Engineer: The target is MazF, the toxin of the MazE/MazF pair.

Target sequence: MVNDFYESGEVVLIAFPFSATTTRKRRPALILLDTGDEDIIVARITSQPQLSQFDIELKQWQASGLRLQSWVRVHKLATLQKNLVERRLGKLASTDWSKVQRMLKQLWE

Starting binder: QLSAAERRRASRALVRDVLRLLRRAQNAPSARERRRIVREARRLLRRQAKSVGALTVLVLGVIIAQVEAGQEILFDYKARQRAQ

Predicted structure:
Amino acid sequence: MVNDFYESGEVVLIAFPFSATTTRKRRPALILLDTGDEDIIVARITSQPQLSQFDIELKQWQASGLRLQSWVRVHKLATLQKNLVERRLGKLASTDWSKVQRMLKQLWE
Amino acid sequence: QLSAAERRRASRALVRDVLRLLRRAQNAPSARERRRIVREARRLLRRQAKSVGALTVLVLGVIIAQVEAGQEILFDYKARQRAQ
Repeated sequence: MVNDFYESGEVVLIAFPFSATTTRKRRPALILLDTGDEDIIVARITSQPQLSQFDIELKQWQASGLRLQSWVRVHKLATLQKNLVERRLGKLASTDWSKVQRMLKQLWE
Repeated sequence: QLSAAERRRASRALVRDVLRLLRRAQNAPSARERRRIVREARRLLRRQAKSVGALTVLVLGVIIAQVEAGQEILFDYKARQRAQ
């Protein structure tokens, strides 16, 4: 019916099914790329404080639709199917998004 | 030279092709085979880098490096079945 298109920098809620139950776990994620088909590439967002140099603290997390202080794990990218996206939460503030882009450059360069 | 539509089309094709290779690499039974497929993915990225946006190049480069290091990159139910 609908193949939503997600813009880079959007924050979404992902609902993961468990294989043994119908229970779903919900995790926020940052959209990095939409493939234009069934897949997106995301970075994980966590509310557990992280000490890695590749974890970016989000300063404007509330404006992005998150309920808790959060970090983006730039070194842990993943692909997933769009049908796992439960809803859109918001977008990173430009300063937070710039930090993510800089970290991607550092990891690549 | 490329229009925005042409660049978007090129980006989608590159991402699709790289992800296909990385799925094969992730399922490779040996580090030697994984590295061979990763080299193929890097060659493809290098050939198409001028045809796609800078963010696409960065994201694909990082995720290729993750697969080279042996990290799982797929969040689907098939990847979860091994944890039964």

Analyst: All structures and outcomes here are model predictions, untested by experiment.

Engineer: True or false: L55V would bind better than the template, our best design so far, here the starting binder.

Analyst: False, it is predicted to underperform. Leu55, in the binder's third helix, rests against target Leu33 and Trp97. Valine only grazes these and their neighbours, so its shorter reach may be the cost in this design.

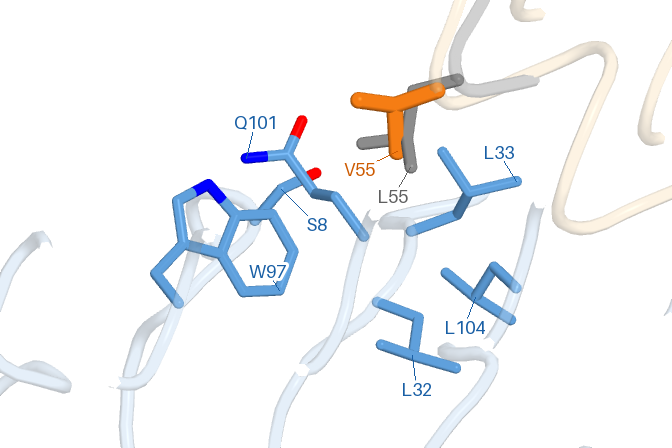
L55V, with the old side chain gray, the new one orange, and target residues including Leu33 and Trp97 blue. Each close-up shows one of several predicted models, with close polar atoms joined by dashes; the text goes by what most predictions agree on, which may be fewer bonds.

Engineer: How would L55V+F75K change engagement with the target?

Analyst: It weakens predicted engagement. Val55 keeps target Trp97 but loses Leu33. In the binder's loop, Phe75 lies against target Phe16, Ala78 and Leu80 and shares a backbone hydrogen bond with Thr79, whereas lysine merely brushes Thr79. Both edits shed hydrophobic contact, but L55V is unfavorable alone, so the lysine's share is unclear.

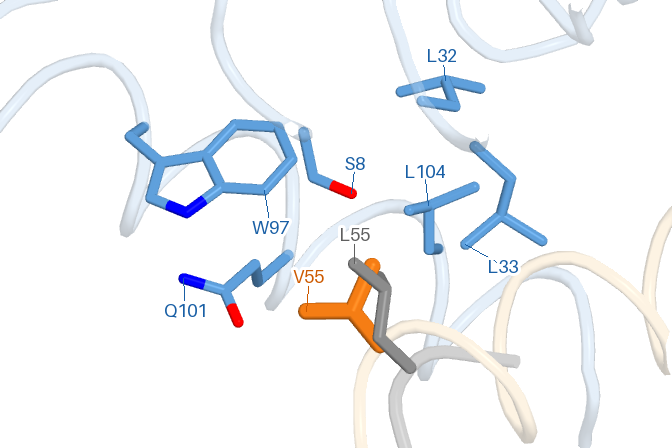
L55V beside target Leu33, Trp97 and Gln101.

Engineer: Should Q71A be considered a downgrade from the template?

Analyst: Yes, a predicted downgrade. Binder loop residue Gln71 only skims target His75, and alanine has no lasting contact. Packing elsewhere against target Phe16, Ala78 and Thr79 slips, but the local contacts don't explain why.

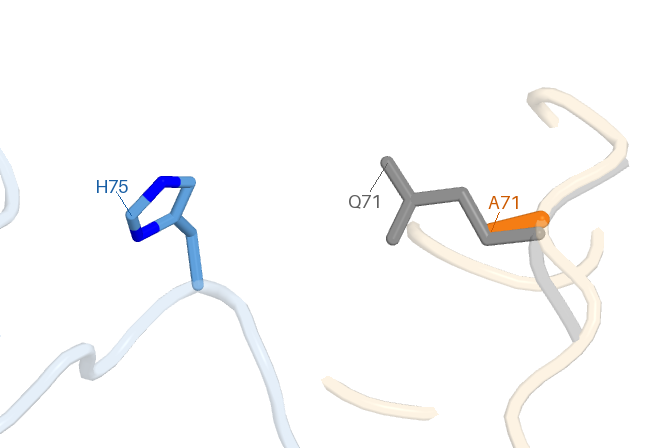
Q71A near target His75.

Engineer: With L58W+I63L, would the complex be more or less stable?

Analyst: More stable in the model, so this becomes the template. Both edits sit in the binder's third helix. Trp58 keeps leucine's contacts with target Leu104, Lys105 and Trp108 and adds Gln101. Leu63 keeps target Leu77 and trades Ala78 for Ile41. The broad ring may cover the target helix better, or leucine's branching may suit its hydrophobic neighbours; neither edit is isolated.

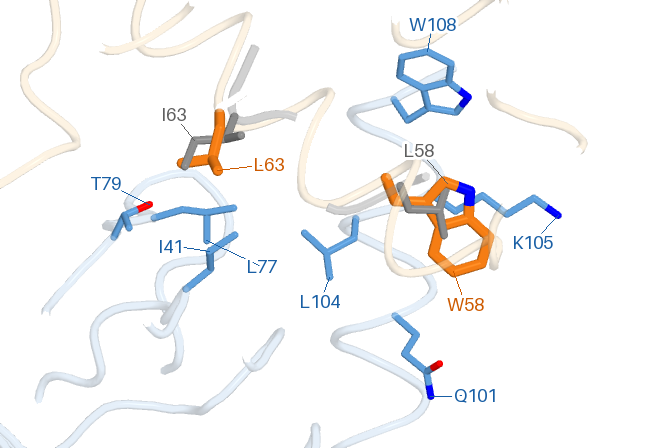
L58W+I63L with target Ile41, Leu77, Gln101, Leu104, Lys105 and Trp108.

Engineer: R46E+Q84R: good idea or bad idea for binding?

Analyst: Neither, really. Predicted binding holds steady, and the template stays. Arg46, in the binder's second helix, grazes target Trp108, while glutamate makes no steady contact. The binder's last residue has no consistent partner as either glutamine or arginine.

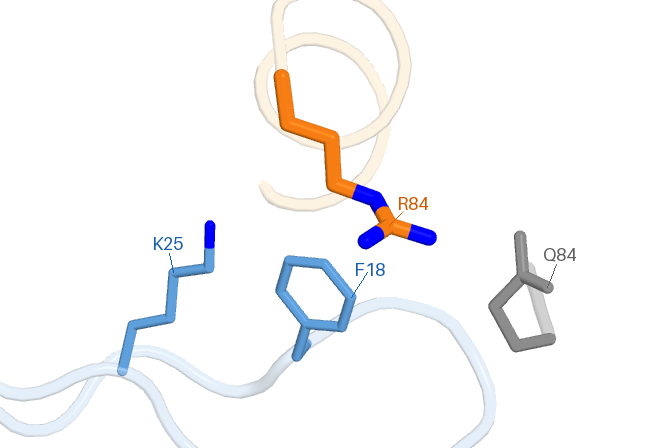
Q84R near target Phe18 and Lys25, with the old binder laid onto the new pose.

Engineer: Does W58T+I73Y strengthen the binder's hold?

Analyst: No, computed binding gets weaker. Thr58 still meets target Leu104, Lys105 and Trp108, but loses Gln101 and offers much less surface. In the binder's loop, Ile73 has a backbone hydrogen bond to target Thr79; tyrosine loses it and just brushes Leu77 and Ala78. Either change could be responsible.

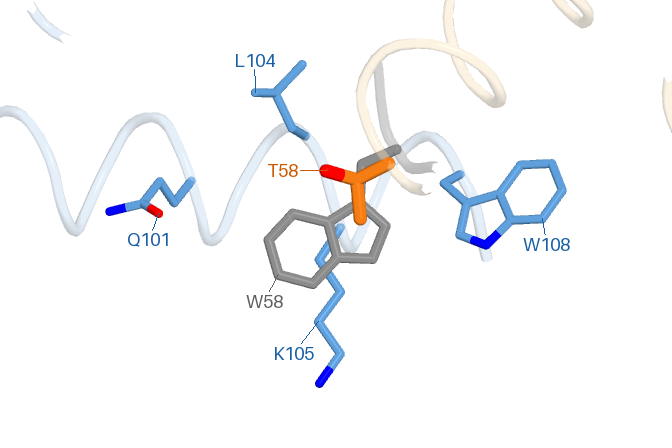
W58T against target Gln101, Leu104, Lys105 and Trp108.

Engineer: True or false: R12K would outperform the template.

Analyst: False, the two are predicted to tie. Arg12, in the binder's first helix, lightly touches target Thr35 and Gly36. Lysine settles against Gly36 and hydrogen-bonds to its backbone. The swap preserves the charge, and the new bond brings no evident gain, so arginine stays.

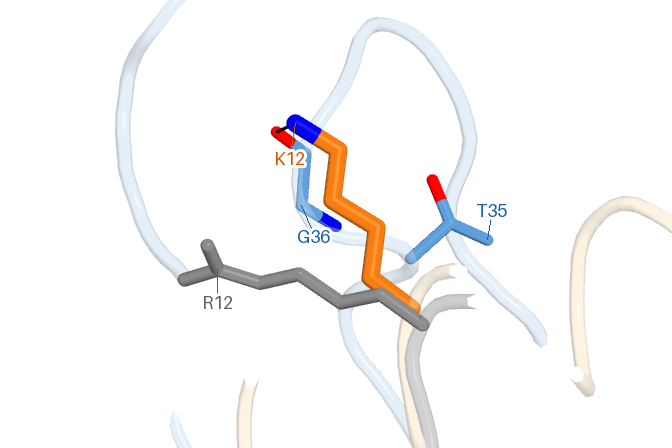
R12K beside target Thr35 and Gly36.

Engineer: How would Q66S+Y77E change engagement?

Analyst: It leaves modelled engagement about unchanged. Gln66, in the binder's third helix, lies against target Lys76 and Leu77 and bonds to the latter's backbone; serine only skims His75. Tyr77, in the binder's fourth helix, contacts target Pro17, Arg24 and Leu84, with a hydrogen bond to Arg24; glutamate hardly reaches Gln81. The contacts don't explain why these losses cost so little. Neither edit is kept.

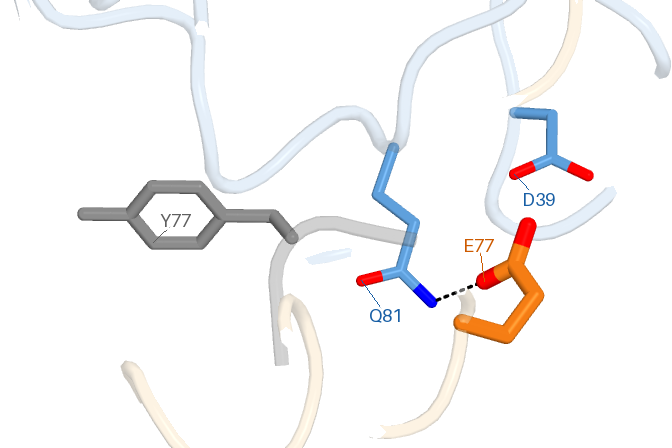
Y77E near target Asp39 and Gln81, with the old binder laid onto the new pose.

Engineer: Would V57I+W58Y count as a downgrade?

Analyst: No, essentially a lateral move in the predictions, so the template stands. Binder position 57, in the third helix, meets target Trp108 either way. Tyr58 gives up target Gln101 but holds Leu104, Lys105 and Trp108. That suggests another aromatic ring can serve here, and that touching Gln101 is dispensable.

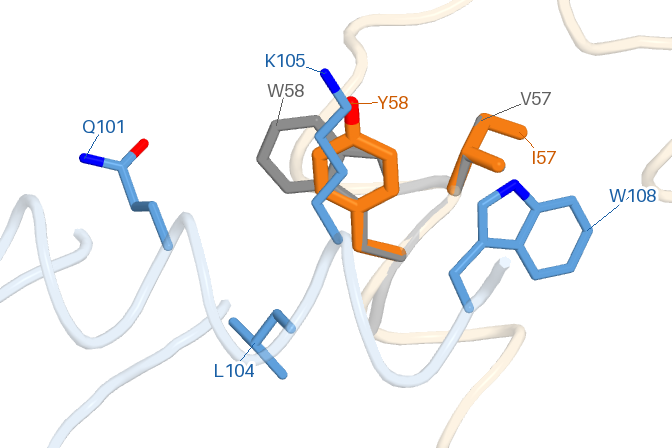
V57I+W58Y against target Gln101, Leu104, Lys105 and Trp108.

Engineer: If L55V+L74F went in, would the complex be more or less stable?

Analyst: About equally stable, as modelled, and neither is carried forward. Val55 exchanges target Leu33 and Trp97 for Gln101, while binder loop position 74 rests on target Thr79 with either side chain. The earlier penalty for L55V doesn't appear. Phe74 or the template's Trp58 and Leu63 might compensate, but this trial can't separate them.

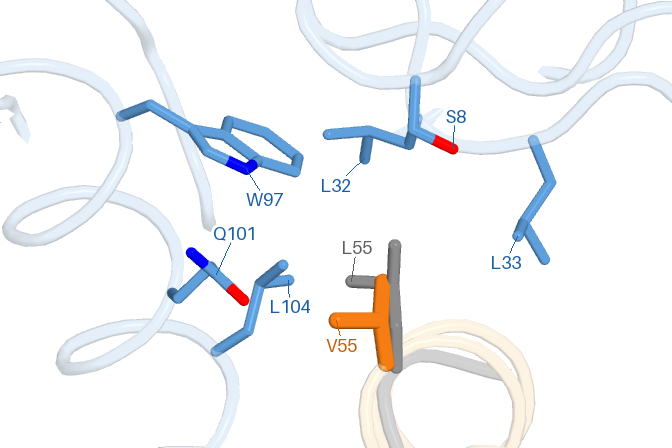
L55V among target Leu33, Trp97 and Gln101.

Engineer: Is V15Q a good or bad idea for binding?

Analyst: A good idea: predicted affinity rises, and it joins the template. Val15, in the binder's first helix, simply leans on target Thr35. Glutamine also reaches Leu33 and hydrogen-bonds to the target backbone at Asp34 and Thr35. Its longer, amide-tipped side chain probably helps by satisfying backbone groups that valine cannot. Nearby, binder Arg12 gains contact with target Thr35, and binder Arg16 bonds to that residue's backbone and meets target Asp37. Binder Leu74 and Tyr77 lose some packing.

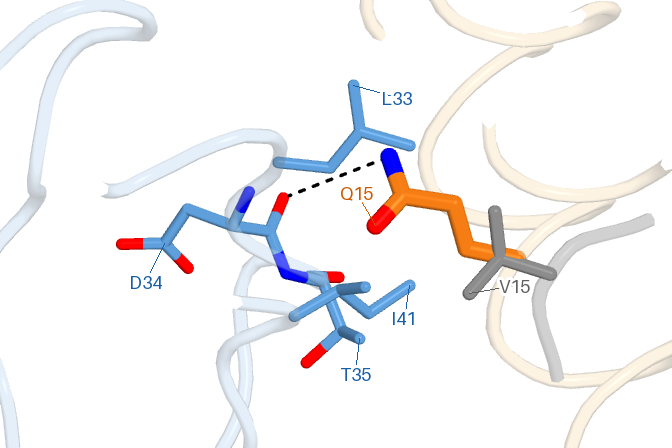
V15Q with target Leu33, Asp34, Thr35 and Ile41.

Engineer: Does I73L+F75G tighten the hold on the target?

Analyst: No, expected binding stays roughly where it was, and the template is unchanged. Leu73 preserves the loop's backbone bond to target Thr79. Gly75 loses phenylalanine's own bond to Thr79 and its packing against target Phe16 and Leu80, only grazing Leu77 and Ala78. However, binder Asp76 gains a salt bridge to target Arg44, and binder Tyr77 meets target Ala78, which may offset the missing ring.

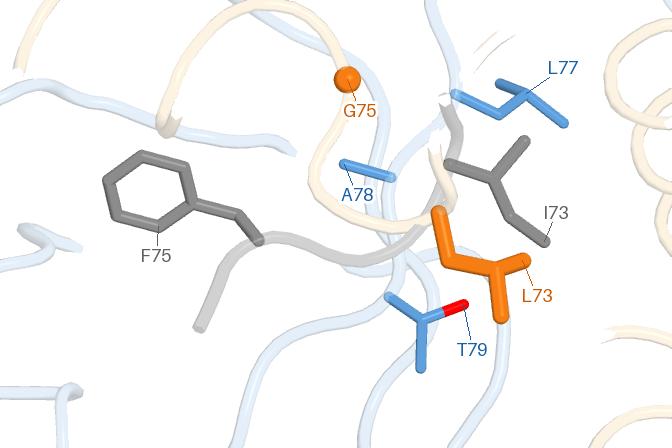
I73L+F75G near target Leu77, Ala78 and Thr79, with the old binder laid onto the new pose.

Engineer: True or false: L19F would bind better than the template.

Analyst: False, it is expected to underperform. Leu19, in the binder's first helix, sits against target Ile41 and Thr79. Phenylalanine keeps both and adds Thr35 and Asp39, but binder Arg16 loses its salt bridge to target Asp37. The bulkier ring may disturb that polar patch despite touching more of the target.

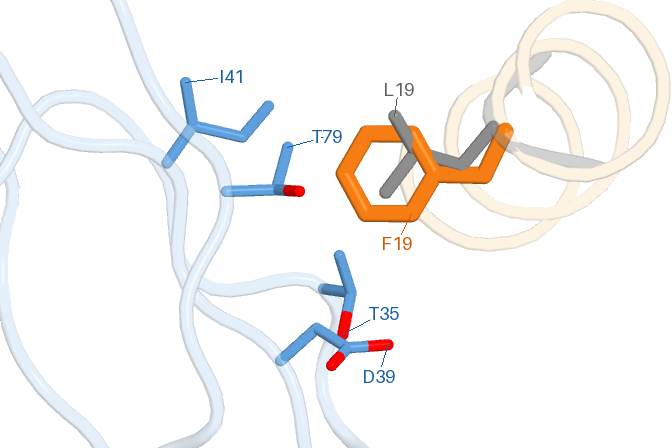
L19F among target Thr35, Asp39, Ile41 and Thr79.

Engineer: What would V59E do to engagement?

Analyst: It weakens predicted engagement sharply. Val59, in the binder's third helix, nestles among target Leu32, Leu33, Ile41 and Leu104. The variant has no reliable docked arrangement, so its contacts are unknown. The likely problem is burying a charge among hydrophobic side chains.

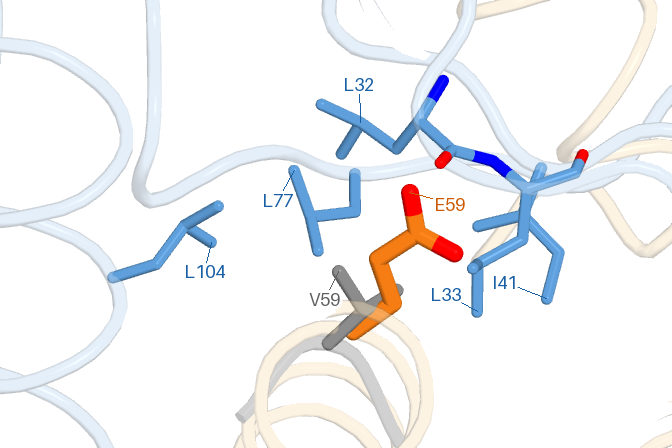
V59E among target Leu32, Leu33, Ile41 and Leu104, with the variant laid onto the earlier design's pose.

Engineer: Should we regard V59Y+V62L as a downgrade?

Analyst: Yes, a large predicted downgrade. Val59 occupies that same hydrophobic pocket, and binder Val62, a helical turn along, meets target Leu77 and Leu107. Again the model can't place the variant with confidence. Both replacements are bigger, so crowding is plausible, though neither can be blamed alone.

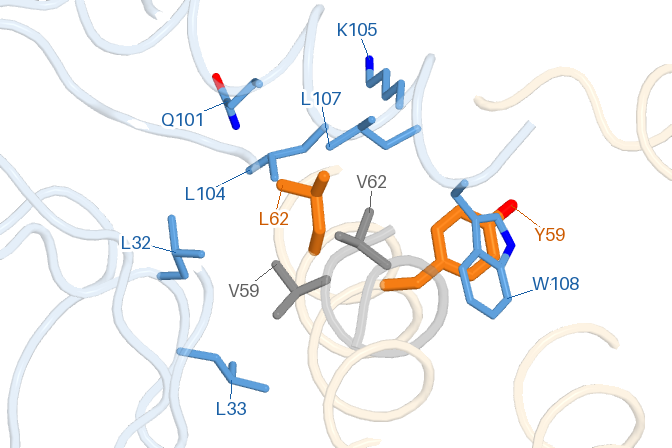
V59Y+V62L with target Leu32, Leu33, Leu104 and Leu107.

Engineer: Would E40R+R46Y make the complex more or less stable?

Analyst: About equally stable by prediction, so neither is adopted. Both are in the binder's second helix, where neither original residue steadily touches the target in this template. Arg40 doesn't either. Tyr46 reaches target Trp108, but that aromatic contact brings no clear net benefit.

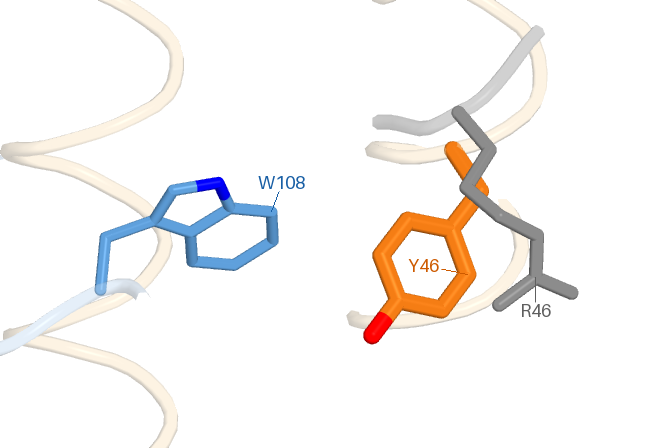
R46Y beside target Trp108.

Engineer: L19V+A31Q: good or bad for binding?

Analyst: Neither; computed binding holds level. Val19 retains leucine's contacts with target Ile41 and Thr79, so a smaller aliphatic side chain seems sufficient. Position 31, in the binder's second helix, makes no lasting contact before or after. The template stays.

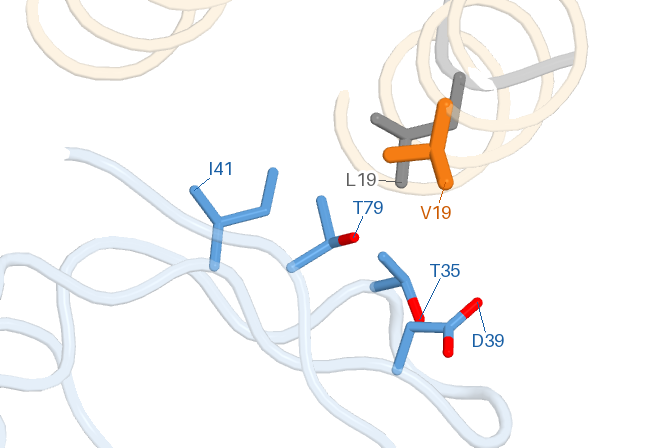
L19V near target Thr35, Asp39, Ile41 and Thr79.

Engineer: Which design is best overall?

Analyst: The one carrying V15Q+L58W+I63L. It is predicted to bind far better than the starting binder, with a confidently modelled interface.

Its sequence: QLSAAERRRASRALQRDVLRLLRRAQNAPSARERRRIVREARRLLRRQAKSVGALTVWVLGVLIAQVEAGQEILFDYKARQRAQ

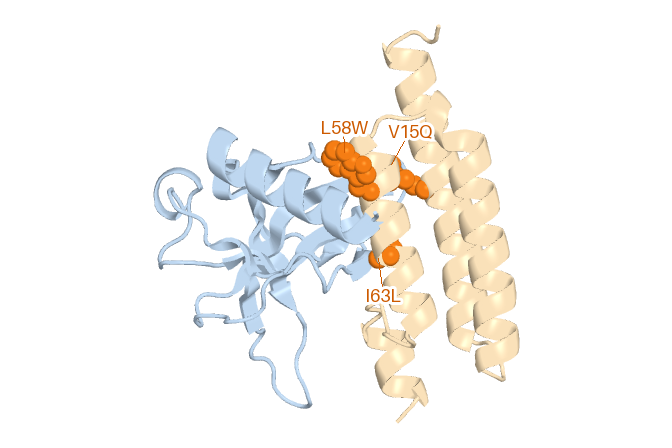
The whole final complex, with the target pale blue, the binder pale orange, and the side chains changed by V15Q+L58W+I63L as orange spheres.

Engineer: What does this target want from a binder?

Analyst: The predictions favor a closely fitted hydrophobic face on the binder's third helix. That means compact Val59 against target Leu32, Leu33, Ile41 and Leu104, flanked by binder Leu55, Val62 and Leu63. An aromatic at binder position 58 appears to suit the target helix around Leu104 and Trp108, though its gain comes paired with Leu63.

On the binder's first helix, they favor Gln15 bonding to the target backbone at Asp34 and Thr35, Arg16 pairing with target Asp37, and a modest aliphatic residue at 19. The binder's loop pairs its backbone with target Thr79 through position 73, where isoleucine or leucine fits. Binder Phe75 covers target Phe16 and Leu80, but seems replaceable when other contacts form.

In the binder, the predictions argue most strongly against a negative charge at 59 or enlarging 59 and 62 together. They also disfavor phenylalanine at 19, alanine at 71, W58T+I73Y and, at least in the starting design, valine at 55. Extra contacts alone don't guarantee better predicted binding.